Client: The target is PTS sugar transporter subunit IIA from Coriobacteriales: MVGFVLTGHGEFAPGLASALDLFAGPQENFDVVPFDVRRAGEYPHLISGAIATMREHTDGVLVMCDLIGGTPYYQSMRASAMMPDVRVVAGANLPMVIETVFTRNANASATPDSLVTVALDAGKSGVESRLAS

The starting minibinder is: MRRPLTPEEVRELRRIAENGDSETLRRVFRRLGRILEEQGELPPPVERMLDRLLEFAAREDPRFAEIERRRR

Backbone model:
Amino acid sequence: MVGFVLTGHGEFAPGLASALDLFAGPQENFDVVPFDVRRAGEYPHLISGAIATMREHTDGVLVMCDLIGGTPYYQSMRASAMMPDVRVVAGANLPMVIETVFTRNANASATPDSLVTVALDAGKSGVESRLAS
Amino acid sequence: MRRPLTPEEVRELRRIAENGDSETLRRVFRRLGRILEEQGELPPPVERMLDRLLEFAAREDPRFAEIERRRR
């Protein structure tokens, strides 16, 4: 099964994980790693350690983070280059996380690559606005 | 104890989601339909997620609440 690491600035990851728990309950192989800018020097070790630990117990890892080009994205990409079957997606939102976790749970043959495709599609599709009629 | 959803119940949930506003729910229930057609049952982790999602949805939409009531 693929494991998840959710990361981002401040309370992004804990907040998103809290909403996931409300809608879908607790999830196995799903870790939250906040990026605390006040402790920025510790983050590279924290995120690379979390990804490595997750990868040891899973068939691959999908890292979901807040912003492309930010520190969580950059450090996760660096960690992914050092390990097989680790992929990184930025721009996470609740639709992305819900559908990606759901797909992982539904499909024993899911891979980090296949889940990137799901995450991108679900995240974009879940951003909507409707006019009152 | 809550029983597994039947294929007919999944089709009904999908129809309710198709007529609602949430693209996320539409996509989730379409995927559930395919899983049942291909595998004959939902994996236990999927059923656990779905049980929580339906509990939440049932508080806001009577159509989902009716399906949950019938499962009990």
């Amino acid at each position: 099964m693929v494991g998840f690491v959710l990361t981002g600035h401040g309370e992004f990851a804990p907040g998103l994980a809290s909403a996931l728990d409300l809608f879908a309950g607790p999830q196995e192989n799903f870790d939250v790693v906040p990026f605390d800018v006040r402790r920025a020097g510790e983050y590279p070790h924290l995120i690379s350690g979390a990804i490595a630990t997750m990868r040891e117990h899973t068939d691959g890892v999908l890292v979901m983070c807040d912003l492309i080009g930010g520190t969580p994205y950059y450090q996760s990409m660096r960690a992914s280059a050092m390990m097989p079957d680790v992929r990184v997606v930025a721009g996470a939102n609740l639709p992305m996380v819900i559908e990606t976790v759901f797909t992982r749970n539904a499909n024993a043959s899911a891979t980090p690559d296949s889940l990137v495709t799901v995450a991108l599609d679900a995240g974009k599709s879940g951003v909507e606005s409707r006019l009152a009629s | 104890m809550r029983r597994p959803l039947t294929p007919e119940e999944v089709r009904e949930l999908r129809r309710i989601a198709e007529n609602g506003d949430s693209e996320t729910l539409r996509r989730v229930f379409r995927r559930l339909g395919r899983i049942l057609e291909e595998q004959g049952e939902l994996p236990p982790p999927v059923e656990r997620m779905l049980d929580r999602l339906l509990e939440f949805a049932a508080r806001e939409d009577p159509r989902f609440a009716e399906i949950e009531r019938r499962r009990r």

Consultant: All structures and binding effects here are computed rather than measured, so they may be mistaken.

Client: What do the binder mutations V46S and R48P do?

Consultant: They are predicted to weaken binding. V46 in helix 3 rests against target F102, N105 and A106, while R48 only grazes target A24. The variant cannot be placed reliably on the target. Serine may spoil a nonpolar contact, proline may break the helix, or both. The starting design stays.

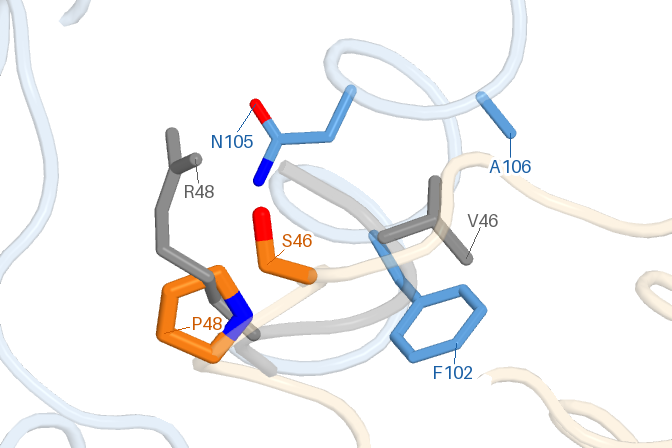
V46S and R48P are overlaid on the earlier pose, with old side chains gray, new ones orange, and target F102, N105 and A106 blue. Only one of the repeated predictions is pictured each time, with dashes for its possible hydrogen bonds; a bond that most other predictions lack is treated as absent in the text.

Client: How about L13I with M49Q?

Consultant: That pair is computed to be unfavorable. L13 in helix 1 has no lasting target contact, but M49 in helix 3 nestles among target A24, Q27, V101, F102 and N105. The new contacts are uncertain, though polar glutamine plausibly suits that partly greasy patch less well.

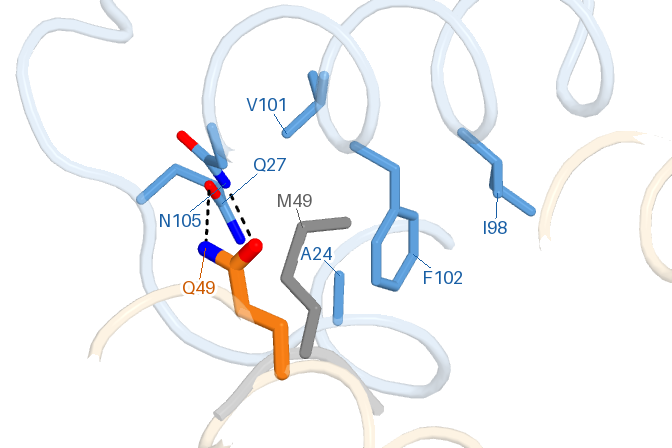
M49Q is shown with target A24, Q27, I98, V101, F102 and N105.

Client: And D21R with R48L?

Consultant: This variant is inferior by the score and has no dependable pose. Binder D21, in a loop, makes a backbone hydrogen bond to target R130. An arginine there might repel R130, but R48L could also contribute.

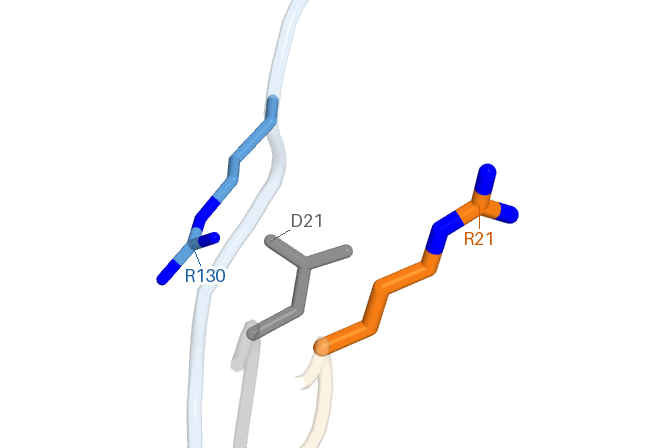
D21R appears beside target R130.

Client: What does P45Q do alone?

Consultant: Predicted binding is about the same, so it is not kept. P45 in helix 3 leans on target N105. Glutamine retains that contact and hydrogen-bonds to the N105 backbone. Losses elsewhere may offset this: the backbone bonds to target R130 and E128 disappear, as does binder R27's salt bridge to target D121.

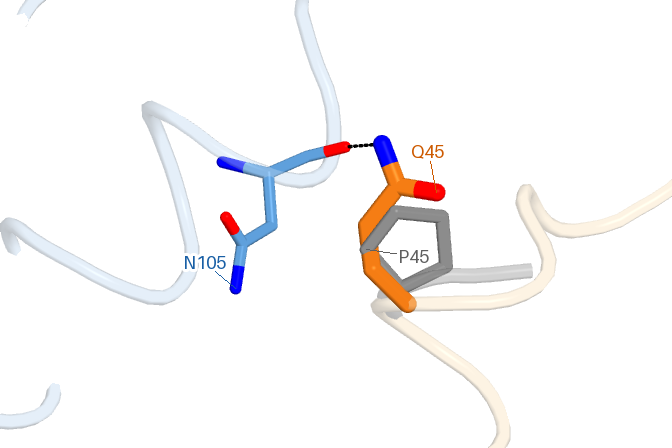
P45Q is drawn with target N105.

Client: What about I35V and L50F?

Consultant: They are computed to be roughly neutral and are not adopted. I35 in helix 2 sits against target A106, which the shorter valine hardly reaches. L50 in helix 3 brushes target F102, whereas phenylalanine finds no steady partner. Binder R52 also loses its hydrogen bond to target D21 and its contact with G25.

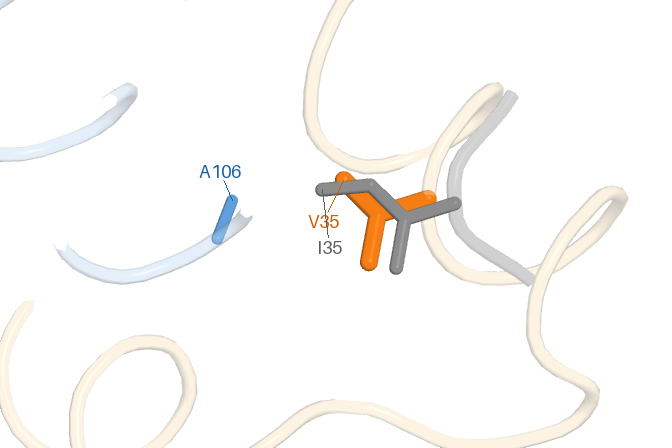
I35V is shown near target A106.

Client: What happens with F56A?

Consultant: It is expected to hurt. F56 in helix 3 lies against target F23, and with alanine no clear binding arrangement emerges. A methyl group is probably too small to cover the hydrophobic surface that the ring does.

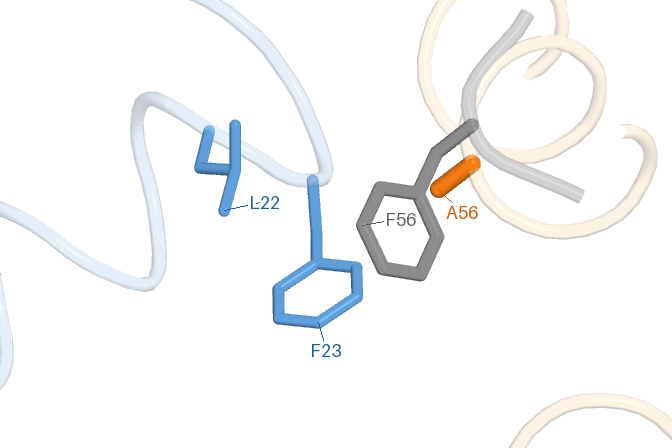
F56A is overlaid on the earlier pose with target L22 and F23.

Client: And P43F plus R52K?

Consultant: They are predicted to impair binding greatly. Loop residue P43 skims target N105 and A106. R52 in helix 3 hydrogen-bonds to the backbone of target D21 and L22 and lies along A24 and G25. Lysine may fail to reproduce the bonds of arginine's branched tip, but the variant's pose is unreliable, and the bulky phenylalanine could matter too.

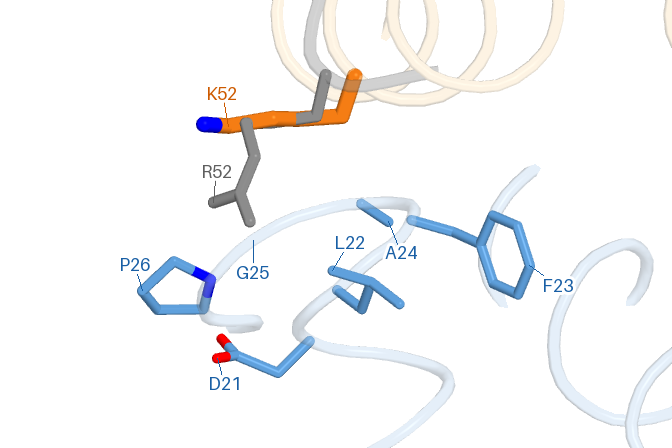
R52K appears with target residues D21 through P26.

Client: What do D21G and E23R give?

Consultant: Together they are predicted to strengthen binding, and this becomes the best design so far. Binder G21 keeps the backbone bond to target R130, and neighboring G20 adds another. In helix 2, R23 retains glutamate's contact with target S125 and backbone bond to E128. It also bonds to the S125 backbone and lies against E128, forming a salt bridge. Both the charge reversal and a more flexible loop may help.

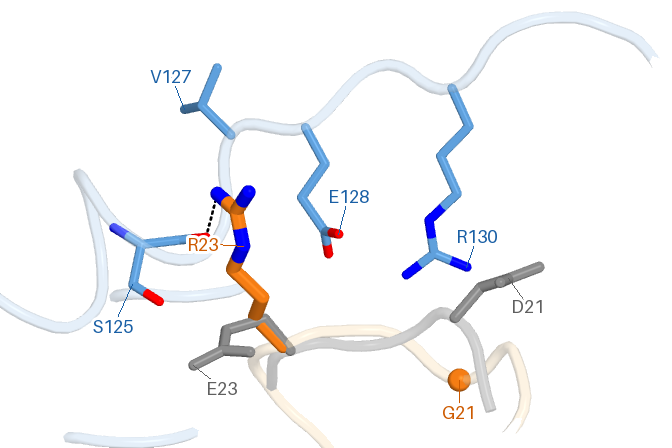
E23R and D21G are shown with target S125, V127, E128 and R130.

Client: From there, what about R27V and L53V?

Consultant: The combination is computed to be unfavorable. R27 in helix 2 forms salt bridges with target E99 and D121, while valine merely touches E99. Binder R23 takes over those bridges but gives up its hydrogen bonds to target S125 and E128. In helix 3, V53 keeps the backbone bond with target F23 and gains packing against F23 and A24, so the lost arginine seems the likelier cause.

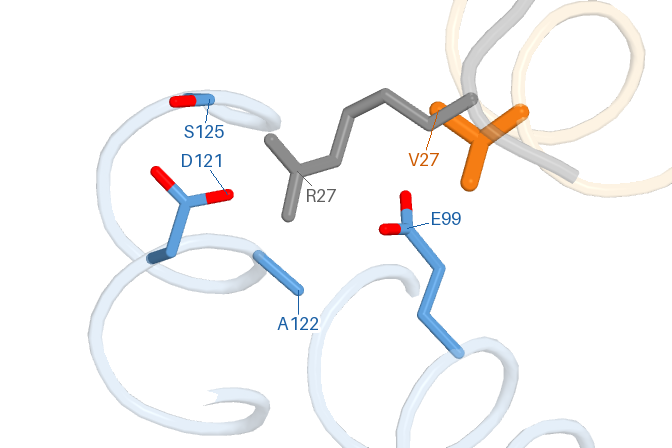
R27V is drawn with target E99, D121, A122 and S125.

Client: What does P7A do?

Consultant: Expected binding hardly changes, and proline stays. Neither residue at this helix 1 position makes a sustained target contact.

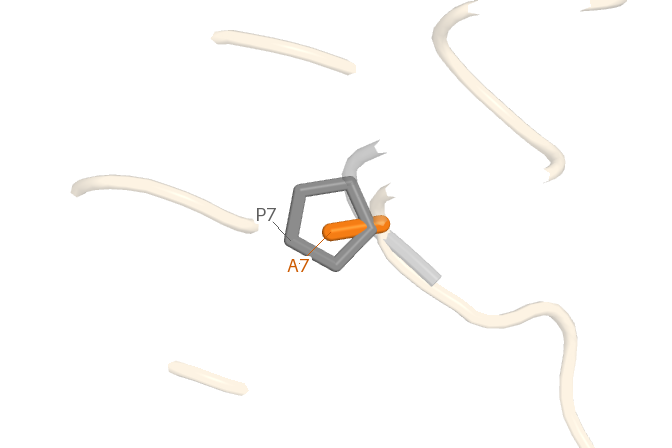
P7A is shown with no target residue close enough to draw.

Client: And F56R?

Consultant: It is predicted to weaken binding sharply. In the best design so far, F56 rests on target L22, whereas arginine contacts F23. Since alanine also fares poorly, the position seems to need both bulk and hydrophobic character.

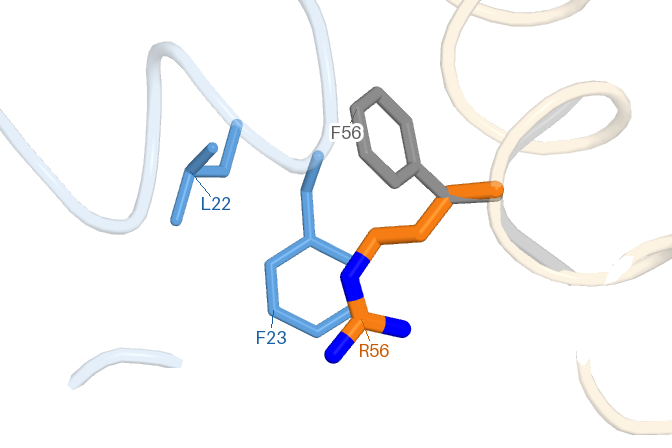
F56R appears beside target L22 and F23.

Client: How about L53K with F56D?

Consultant: That variant is far inferior by the score, with no trustworthy pose. L53 shares a backbone hydrogen bond with target F23, and F56 covers target L22. Putting charges by this oily patch probably costs them hydration without offering a partner.

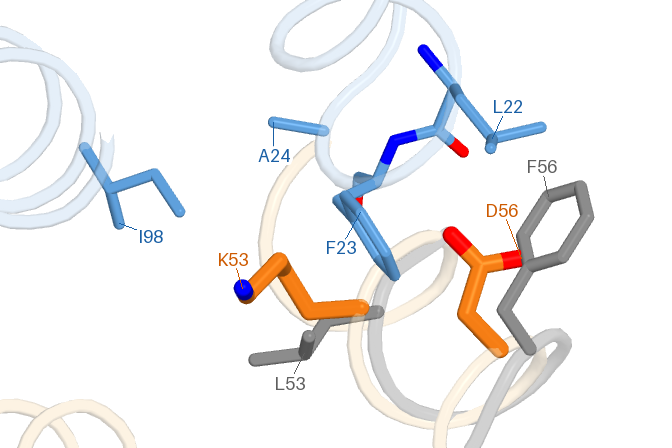
L53K and F56D are overlaid on the earlier pose with target L22, F23, A24 and I98.

Client: What comes of Q39R and L50A?

Consultant: They are expected to help, and both join D21G and E23R in the best design so far. Q39 in helix 2 has no stable target contact, but the longer arginine hydrogen-bonds to the backbone of target A106. Position 50 makes no steady contact before or after. The new bond is a plausible reason, although no variant isolates it.

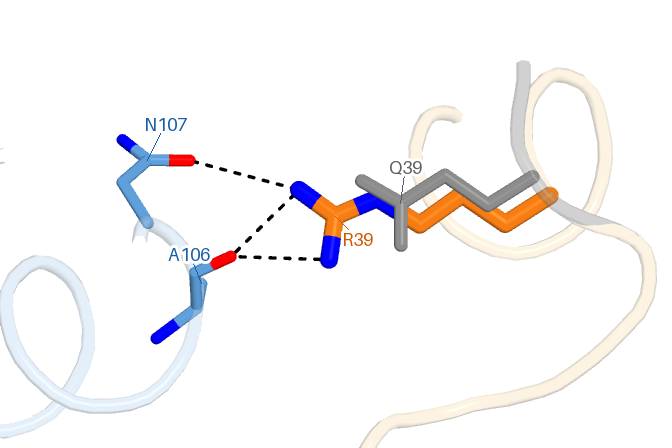
Q39R is shown with target A106 and N107.

Client: And V28E with M49Q?

Consultant: These are computed to be strongly unfavorable. V28 in helix 2 presses on target F102, while M49 meets A24, V101 and F102. The variant's placement is unresolved, but a charge and an amide probably suit this hydrophobic cluster badly. Both variants containing M49Q lose ground, though it never appears alone.

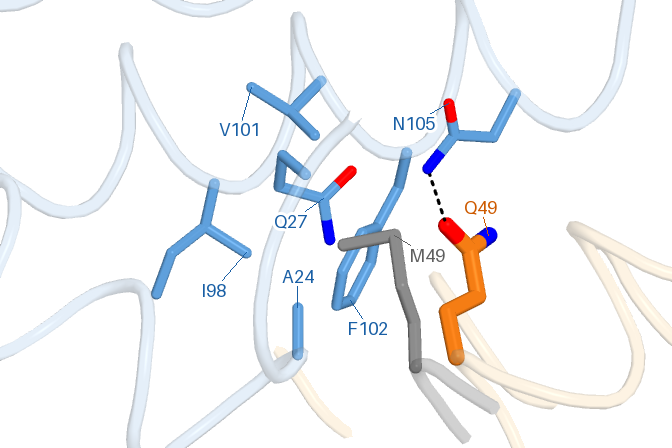
M49Q is drawn among target A24, Q27, I98, V101, F102 and N105.

Client: What about R23K and L32M?

Consultant: They come out about level by the score and are not carried forward. Lysine keeps the contacts with target S125 and E128, including the backbone bond to E128, but loses the hydrogen bond to S125. Binder R27 gains one to that serine. In helix 2, M32 meets target F102 as leucine does. Preserving charge and hydrophobicity, respectively, may be enough.

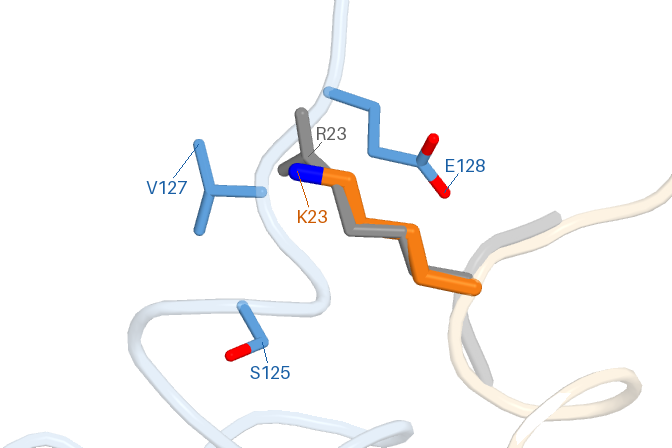
R23K appears with target S125, V127 and E128.

Client: What does P7A do on the current design?

Consultant: It is again computed to be neutral and is left out. Position 7 still has no regular target partner. Binder T24 gains contact with target P95, without evident benefit.

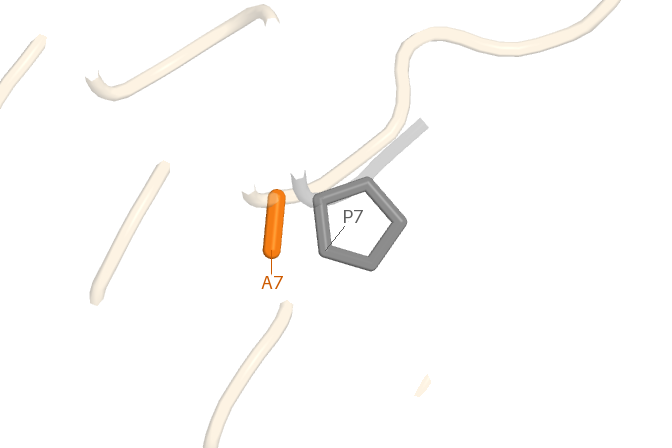
P7A is pictured with no target residue within drawing range.

Client: How do T24H and P45T fare?

Consultant: They are predicted to impair binding severely. T24 in helix 2 lightly touches target P95, I98, E99 and G126, and P45 rests on N105. The new contacts cannot be assigned with confidence. Histidine may be too large for that space, but tolerance of glutamine at position 45 does not rule out harm from threonine.

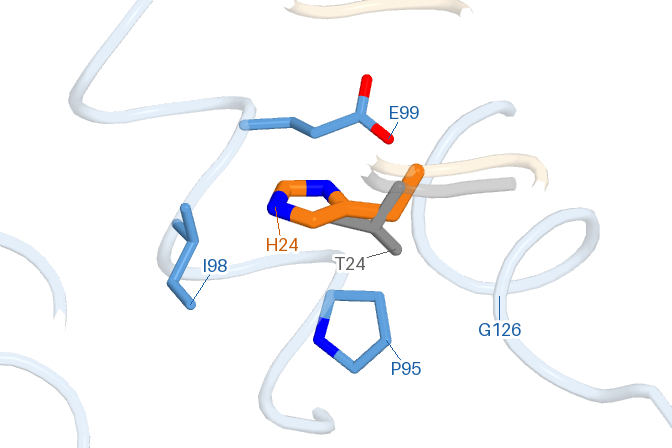
T24H is shown with target P95, I98, E99 and G126.

Client: And L54I?

Consultant: It is predicted to improve binding and is kept. Neither leucine nor isoleucine at this helix 3 position touches the target consistently, so the contacts do not explain the gain.

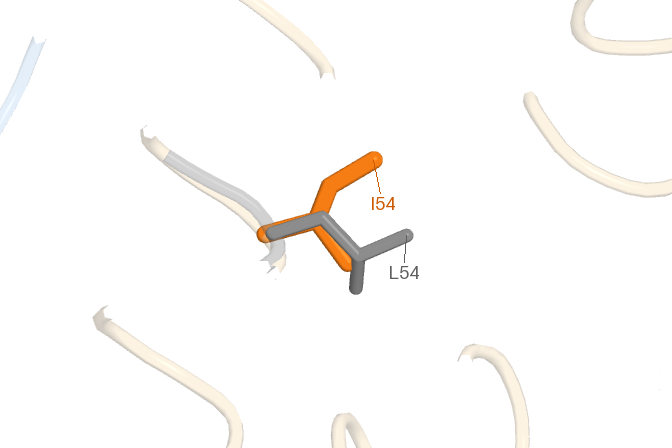
L54I is shown with no target residue near enough to draw.

Client: Which design is best overall?

Consultant: The one carrying D21G, E23R, Q39R, L50A and L54I. It is far superior to the start by the score, and its interface is predicted with confidence.

Its sequence is: MRRPLTPEEVRELRRIAENGGSRTLRRVFRRLGRILEERGELPPPVERMADRLIEFAAREDPRFAEIERRRR

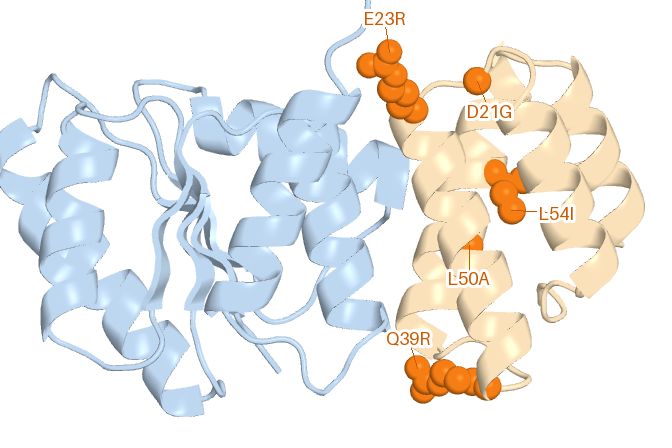
The final complex shows the target in pale blue and the binder in pale orange, with side chains that differ from the start as orange spheres.

Client: So what does this target want from a binder?

Consultant: The predictions favor nonpolar side chains over two target patches. Binder V28, L32, I35, V46 and M49 surround target F102, while binder L53 and F56 cover the patch at target L22 and F23. The evidence is clearest for a large hydrophobic residue at position 56, where single mutations isolate the effect.

Around those patches, they favor arginines: R23 by target E128 and S125, R27 bridging target E99 and D121, R39 reaching the target backbone at A106, and R52 reaching it at D21 and L22. They also favor a glycine loop beside target R130, and isoleucine at position 54. Most of these preferences rest on paired mutations, so individual credit is tentative.

They argue against shrinking or charging position 56 and, less directly, against polar residues in either hydrophobic patch, replacing R27 or R52, bulk at position 24, positive charge at position 21, and proline at position 48 within helix 3.